Shaping a nanobody against a bacterial enamine/imine deaminase

The starting design is a 113-residue nanobody that rests all three of its binding loops, CDR1 to CDR3, against helices and adjoining loops of a bacterial enamine/imine deaminase. Every structure here is a prediction, and every verdict on binding is drawn from those predictions, with nothing measured.

Target sequence: MSRRTVNASNAAAVGPYSHATWAGDLLFCSGQTPLDPSNGKLVDGNVADQTRQCFDNLFQVLEAAGLEPDDVVSVNVYLTDMDDFAQMNEIYATRFSSPYPARTTIGCASLPLGARIEIGLTAKRHS

Starting nanobody: DVQLVESGGGLVQPGGSLRLSCAASESTFSGRNMAWYRQGPGEQRELVAVITGSGITDYADSVKGRFTISRDNAKNMVYLLMSNLRPEDTAVYYCNRLYGRPWGQGTQVTVSS

A model of the two together, with the target as the first chain:
């Protein structure tokens, strides 16, 4: 009786968590900072660049689980500065097709490694 | 299954241009965000450009200003116009719906002097 986990093949963040876990047909993905898996550091860009990297990291986890962005049902976006919302949203709008997943966006005091954005999501398989 | 046919690759000198084409089935294409990816030798596949069903675009920083993604909804076609090509653009280029499966065979682009 153990947790069914998913981890992307890259050597992304190390810690006491999995990239995702299954609960029945629901896949719960850990939040992803905009860590570049090729060098292990946050991308040096503006929040749009960091948003792109967060989604790239999350979608690699989805791929490892056999899922696609269209399987996403809920997204959480965490920003350290709500003035960044518009830049984040511009990229966000290119990462999902209508009809869109549910979304919550909040401001927070800080994020790991000094990131400006972190994104988490939940997906559902349809088998 | 998904039917994706990439074409238009080839050997080109630095600074040159190519136009890639992607024919997709209606079930893969209609209403979907479409994308071009590339994979260089020994590298992971990377997202290069995205175009939404309504025509909004986004580009990787490495290709901004040099590449243009477009679509023809009547023909279920996606295009990538590549200008000012560099040796680091050498890769197999793939199209798909954004993070879709399965992948086509891709089209090879080689930029060499």
């Amino acid at each position: 009786m153990s947790r069914r986990t998913v981890n992307a093949s890259n050597a992304a963040a190390v810690g006491p968590y999995s990239h995702a876990t299954w609960a029945g047909d629901l896949l719960f993905c850990s939040g992803q900072t905009p860590l570049d898996p090729s060098n292990g550091k946050l991308v040096d860009g503006n929040v749009a660049d960091q948003t792109r990297q967060c989604f790239d990291n999350l979608f690699q986890v989805l791929e490892a689980a056999g899922l696609e962005p269209d399987d996403v049902v809920s997204v959480n976006v965490y920003l350290t500065d709500m003035d960044d919302f518009a830049q984040m949203n511009e990229i966000y709008a290119t990462r999902f097709s209508s009809p869109y997943p549910a979304r919550t966006t909040i401001g927070c005091a800080s994020l790991p490694l000094g990131a400006r954005i972190e994104i988490g999501l939940t997906a559902k398989r349809h088998s | 299954d998904v039917q994706l046919v990439e074409s238009g690759g080839g050997l080109v000198q630095p600074g040159g241009s190519l136009r890639l084409s992607c024919a997709a089935s209606e079930s893969t294409f209609s209403g979907r965000n479409m994308a071009w990816y590339r994979q260089g030798p020994g590298e992971q596949r990377e997202l290069v450009a995205v175009i939404t069903g309504s025509g909004i675009t986004d580009y990787a920083d490495s290709v901004k200003g040099r590449f243009t993604i477009s679509r023809d909804n009547a023909k279920n076609m996606v295009y990538l116009l590549m200008s000012n090509l560099r040796p680091e653009d050498t890769a197999v280029y793939y199209c798909n719906r954004l993070y879709g499966r399965p992948w086509g065979q891709g089209t090879q682009v080689t930029v060499s002097s």

Residues are numbered sequentially along each chain, not by an antibody scheme. In the binder's CDR1, Arg32 forms a salt bridge with target Asp70, and Asn33 hydrogen-bonds to the backbone of target Thr94, Phe96 and Ser97. In CDR2, Val50 and Thr52 lie against target Thr94, while Asp58 pairs with target Arg52 and Arg95. In CDR3, Leu98 leans on target Arg95, Tyr99 covers target Phe59 and Pro69, and Arg97 and Arg101 pair with target Glu68 and Glu63, respectively.

Each round mutates the working design, the best so far, and is judged against it.

Problem: What happens in CDR3 with tryptophan in place of Leu98 and leucine in place of Tyr99?

Solution: The variant ranks far lower and is dropped. It has no reliable docking position, so its contacts are unknown. Tryptophan may crowd target Arg95, or leucine may cover target Phe59 and Pro69 less well than a ring does.

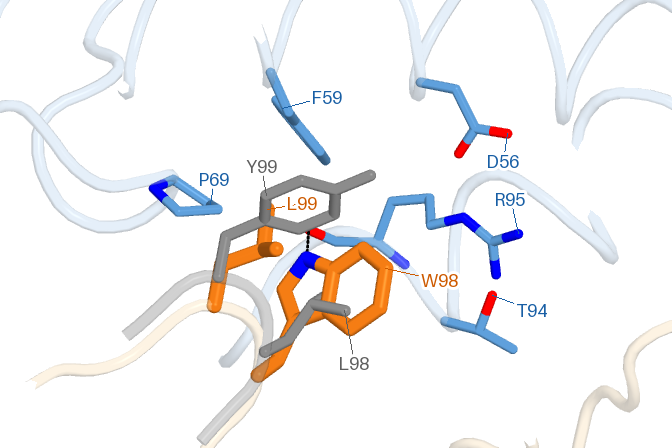
Tryptophan at binder position 98 and leucine at 99 near target Phe59, Pro69 and Arg95, with old side chains gray, new ones orange and target residues blue. Each close-up shows one of several predicted models, with close polar atoms joined by dashes; the description keeps to bonds found in a majority of the models.

Problem: How does the binder fare with aspartate in place of Asn33 and glutamate in place of Leu98?

Solution: It is a much poorer predicted binder, and the start stands. No trustworthy placement emerges. Aspartate cannot donate side-chain hydrogen bonds to the target backbone as asparagine can, and glutamate puts a charge where leucine packed on target Arg95. Either could be costly.

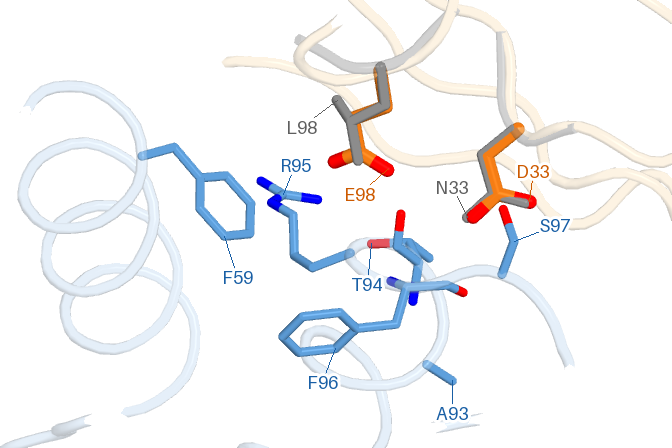
Aspartate at binder position 33 and glutamate at 98, laid onto the earlier pose near target Thr94, Arg95, Phe96 and Ser97.

Problem: What about leucine in place of Asp58, in CDR2, with valine in place of Leu98?

Solution: The pair is predicted to be very damaging and is discarded. The model cannot place this binder with confidence. Leucine cannot replace the salt bridges to target Arg52 and Arg95, and valine has less reach toward Arg95.

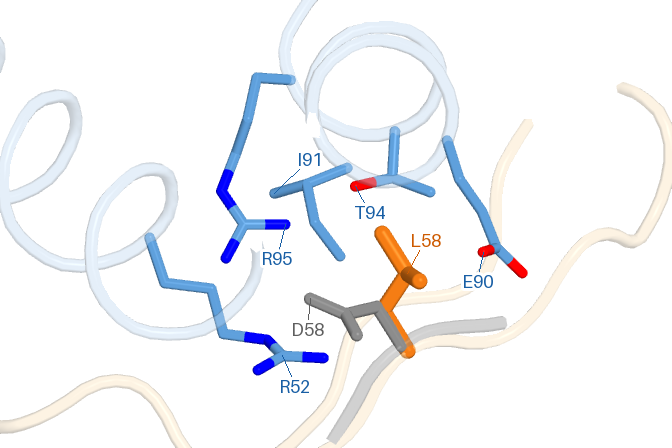
Leucine at binder position 58, laid onto the earlier pose near target Arg52, Thr94 and Arg95.

Problem: Does the answer change when leucine in place of Asp58 comes with leucine in place of Tyr99?

Solution: No, this too falls far behind in the prediction and is set aside. Again the docking is uncertain. The repeat suggests that the acid between the target's arginines matters, although losing the ring over target Phe59 could also be responsible.

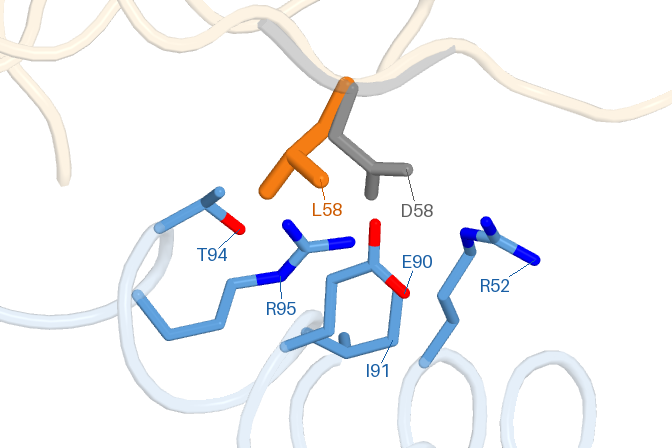
Leucine at binder position 58, overlaid on the earlier pose beside target Arg52, Ile91 and Arg95.

Problem: What follows from asparagine in place of Tyr59, in CDR2, and arginine in place of Leu98?

Solution: The variant is predicted to bind far worse and is not kept. It finds no convincing pose. Binder Tyr59 only grazed target Arg52, so a likelier cause is the positive charge introduced beside target Arg95, though the mutations are not separated.

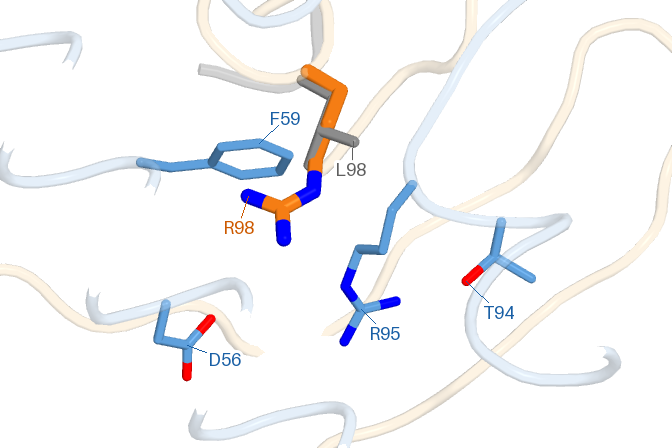
Arginine at binder position 98, laid onto the earlier pose near target Asp56, Phe59 and Arg95.

Problem: How do aspartate in place of Tyr59 and lysine in place of Gly100, in CDR3, compare with the working design?

Solution: They rank lower, so the start remains. Position 59 still just brushes target Arg52. Lysine makes a salt bridge with target Glu68, which glycine hardly reached, and binder Gln44 and Leu98 gain packing on target Asn10 and Pro69, respectively. However, binder Arg101 loses its backbone hydrogen bond to Glu68. The contacts do not clearly explain the decline, but an added salt bridge evidently guarantees nothing.

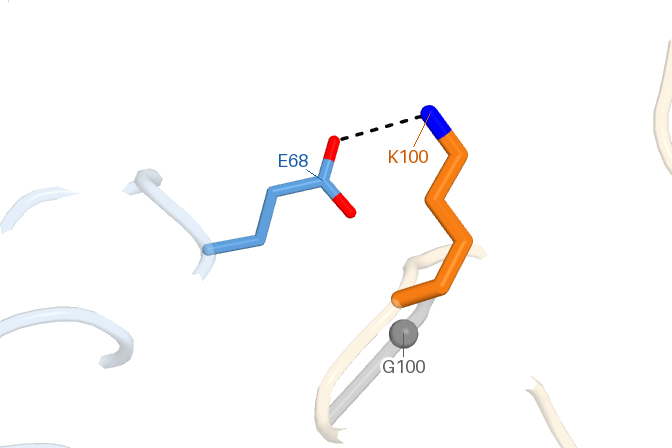
Lysine at binder position 100 beside target Glu68.

Problem: What is the effect of proline in place of Asn33 and glycine in place of Arg101?

Solution: The design comes out far behind in the prediction and is dropped. No dependable pose is found. Proline has neither a backbone NH nor a polar side chain to offer the target segment from Thr94 to Ser97, and glycine cannot pair with target Glu63.

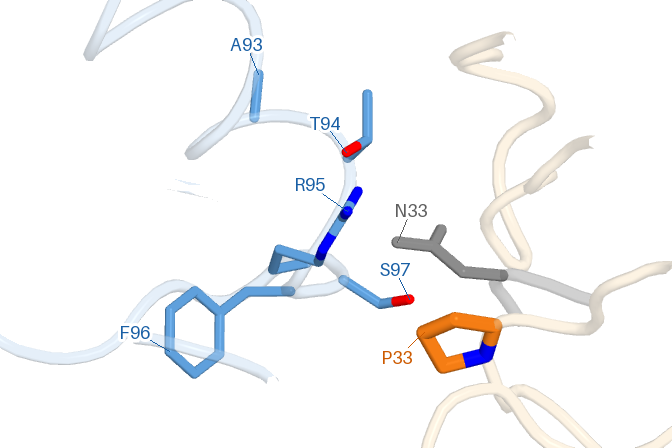
Proline at binder position 33 near target Thr94, Phe96 and Ser97.

Problem: What do lysine in place of Arg32, in CDR1, and serine in place of Gly53, in CDR2, bring?

Solution: The pair is predicted to be advantageous and enters the working design. Lysine keeps the salt bridge with target Asp70, and serine, like glycine, makes no steady contact. The contacts leave the gain unexplained.

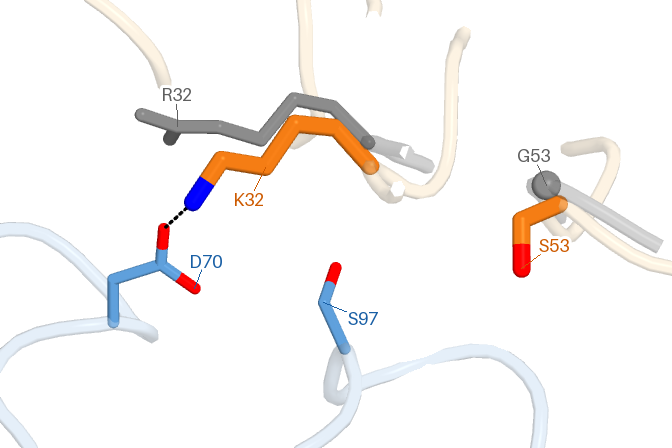
Lysine at binder position 32 and serine at 53, with target Asp70 and Ser97.

Problem: How does the design respond to valine in place of Asn33 and leucine in place of Ile56, in CDR2?

Solution: It ranks higher, and both mutations are carried forward. Valine gives up asparagine's hydrogen bonds to the backbone of target Thr94 and Phe96, but packs on Phe96 and Ser97 and keeps the backbone bond to Ser97. Leucine lightly touches target Ala93 as well as Thr94. Binder Gly31 gains a backbone bond to target Ser97, while binder Val50 loses its packing on target Thr94 and binder Arg101 its backbone bond to target Glu68. A compact nonpolar group may suit this loop, though the credit is shared.

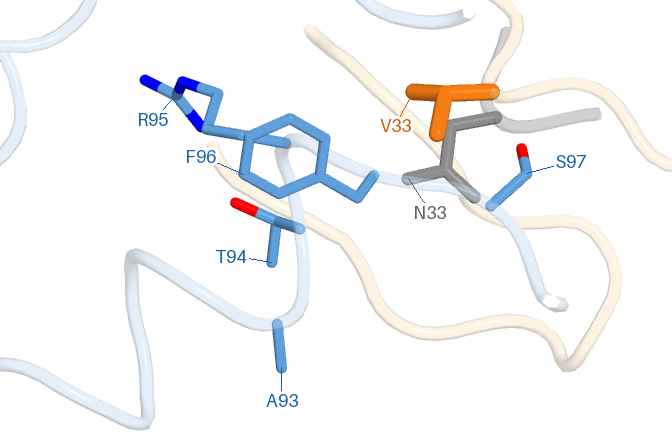
Valine at binder position 33 beside target Thr94, Phe96 and Ser97.

Problem: What results from asparagine in place of Thr52, in CDR2, and phenylalanine in place of Leu98?

Solution: This is a better predicted binder and becomes the working design. Threonine packed on target Thr94, whereas asparagine hydrogen-bonds to the backbone of target Ala93 and Phe96, where a helix gives way to a loop. Phenylalanine keeps the packing on target Arg95 and extends it to Phe59. Binder Ser53 and Tyr99 gain hydrogen bonds to target Ser97 and Asp56, respectively, while binder Gly31 loses its bond. Both the amide and the ring plausibly contribute.

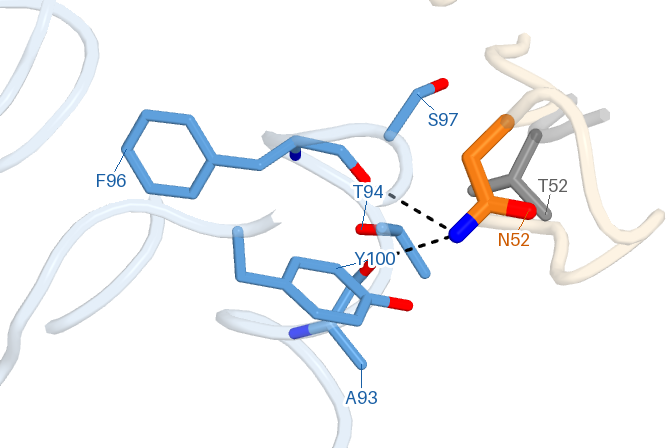
Asparagine at binder position 52 near target Ala93, Thr94 and Phe96.

Problem: Where do proline in place of Val33 and threonine in place of Asn52 leave the design?

Solution: It falls far behind in the prediction, and neither is kept. Proline packs on target Phe96 and Ser97 but loses the backbone bond to Ser97. Threonine returns to target Thr94, without asparagine's bonds to Ala93 and Phe96. Packing alone seems a poor substitute.

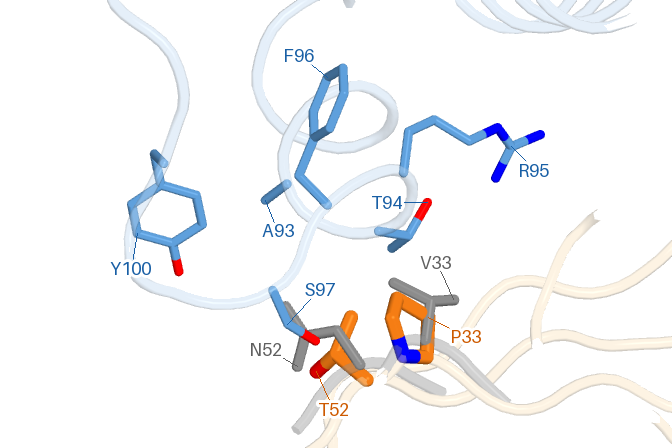
Threonine at binder position 52 and proline at 33 near target Ala93, Thr94, Phe96 and Ser97.

Problem: And asparagine in place of Val33 with threonine in place of Asn52, both as at the start?

Solution: The combination ranks far lower and is discarded. Asparagine regains its bonds to the backbone of target Thr94 and Phe96, and binder Phe98 picks up target Pro69. But position 52 again only packs on target Thr94, and binder Ser53 loses its hydrogen bonds to target Ser97. The amide appears more useful at 52 than at 33.

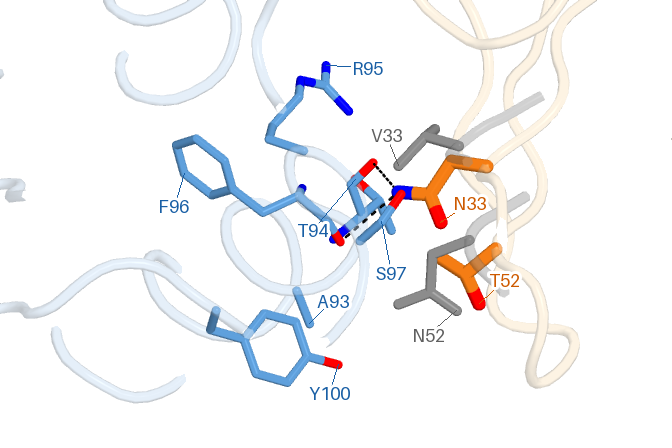
Asparagine at binder position 33 and threonine at 52 near target Ala93, Thr94, Phe96 and Ser97.

Problem: What happens in CDR1 with asparagine in place of Gly31 and serine in place of Val33?

Solution: The variant is predicted to bind worse and is set aside. Position 31 remains marginal, skimming target Ser97 and now Ser98. Serine adds a hydrogen bond to Ser97, and binder Phe98 reaches target Pro69, but valine's packing on target Phe96 disappears. That nonpolar contact may be worth more.

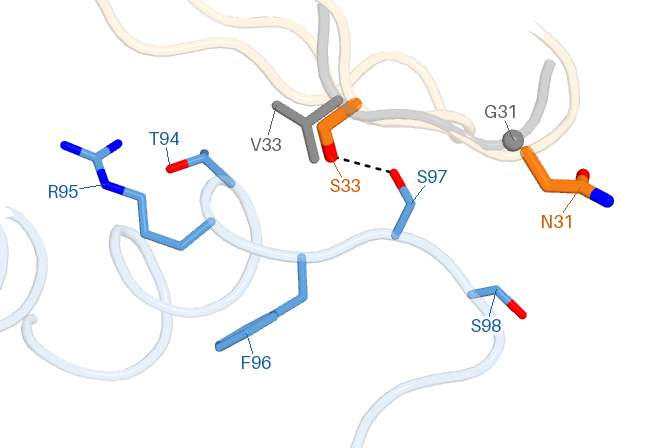
Serine at binder position 33 and asparagine at 31 near target Phe96, Ser97 and Ser98.

Problem: How does CDR2 take histidine in place of Asn52 and isoleucine in place of Leu56?

Solution: The mutations are predicted to be very damaging and are dropped. Histidine keeps the bond to the backbone of target Phe96 and adds one to target Tyr100, but misses Ala93. Isoleucine packs on target Thr94 as well as Ala93. Binder Ser53 loses its bonds to target Ser97, perhaps because the bulkier ring displaces the loop.

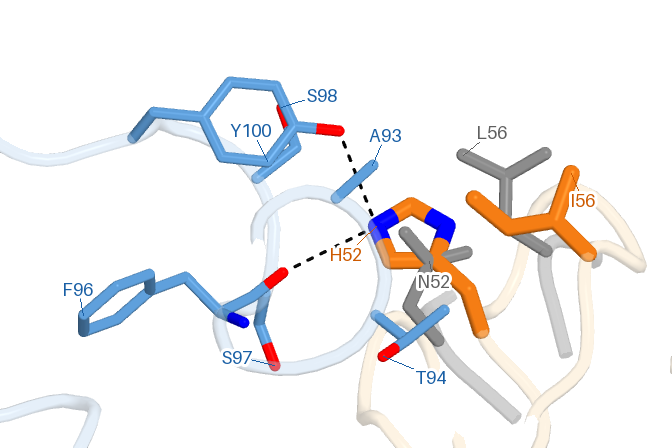
Histidine at binder position 52 and isoleucine at 56 near target Ala93, Thr94, Phe96 and Tyr100.

Problem: What comes of serine in place of Gly31 and valine in place of Thr57, in CDR2?

Solution: They are predicted to be tolerated, ranking about level, so the working design stays. Serine grazes target Asp70 and Ser98 in addition to Ser97, and valine, like threonine, only skims target Thr94. Such peripheral contacts probably matter little.

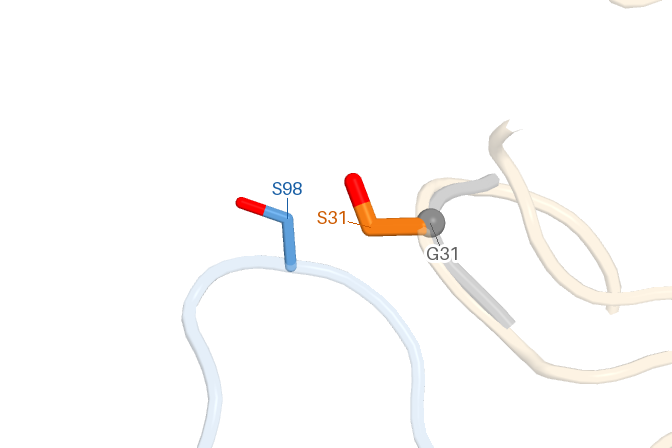
Serine at binder position 31 near target Ser98.

Problem: What about tyrosine in place of Asn52 and tryptophan in place of Tyr99?

Solution: The variant is a far poorer predicted binder and is not kept. Its placement is unreliable. Tyrosine may not fit where asparagine met the target backbone, and tryptophan lacks the hydroxyl that presumably bonded to target Asp56.

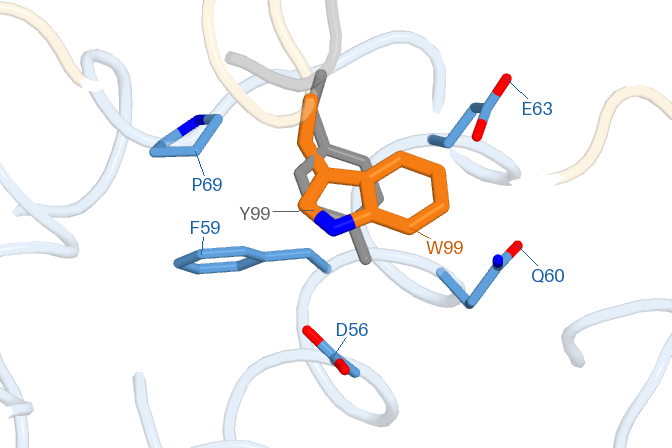
Tryptophan at binder position 99 near target Asp56, Phe59 and Pro69.

Problem: How does CDR2 fare with proline in place of Val50 and serine in place of Asn52?

Solution: It ranks far lower, leaving the working design unchanged. Proline, like valine, only brushes target Thr94 and Arg95. Serine makes no hydrogen bonds to target Ala93 or Phe96, probably being too short, and proline may also distort the binder's strand. New packing of binder Phe98 on target Pro69 does not compensate.

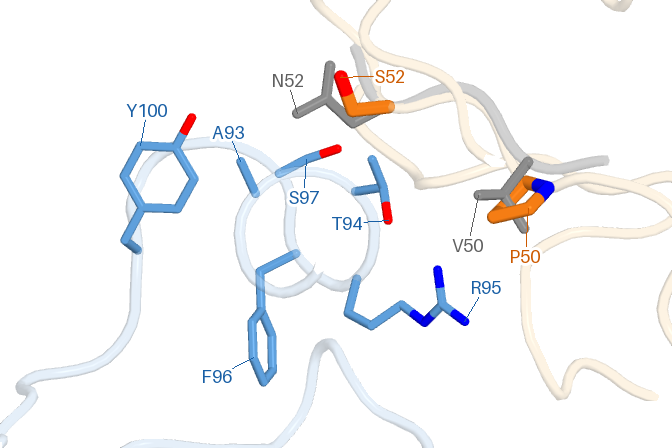
Serine at binder position 52 and proline at 50 near target Ala93, Thr94, Arg95 and Phe96.

The best design overall carries Lys32, Val33, Asn52, Ser53, Leu56 and Phe98. It is predicted to bind far better than the start, with a confidently modelled interface.

Final nanobody: DVQLVESGGGLVQPGGSLRLSCAASESTFSGKVMAWYRQGPGEQRELVAVINSSGLTDYADSVKGRFTISRDNAKNMVYLLMSNLRPEDTAVYYCNRFYGRPWGQGTQVTVSS

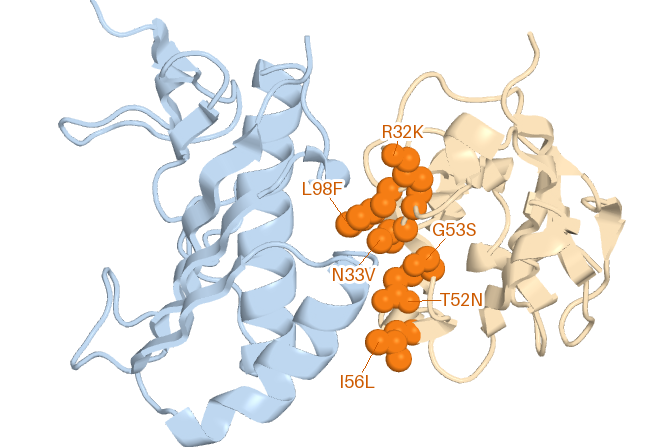
The whole final complex, with the target pale blue, the binder pale orange and side chains that differ from the start as orange spheres.

The mutations always came in pairs, so preferences at single positions are inferences. Along the target's stretch from Ala93 to Ser97, the predictions favor asparagine at binder position 52 to bond with the backbone, valine at 33 against Phe96, serine at 53 to bond with Ser97, and leucine at 56 on Ala93. Over target Phe59, they favor the binder's aromatic Phe98 and Tyr99, the former also packing on target Arg95 and the latter reaching target Pro69 and Asp56.

Around this core, the favored design matches charges: binder Asp58 meets target Arg52 and Arg95, while binder Lys32, Arg97 and Arg101 meet target Asp70, Glu68 and Glu63, respectively. Binder positions 31 and 57 appear to allow modest changes. The predictions argue against replacing Asn52 or Tyr99, removing the acid at 58, putting a charge at 98, or using proline or aspartate at 33.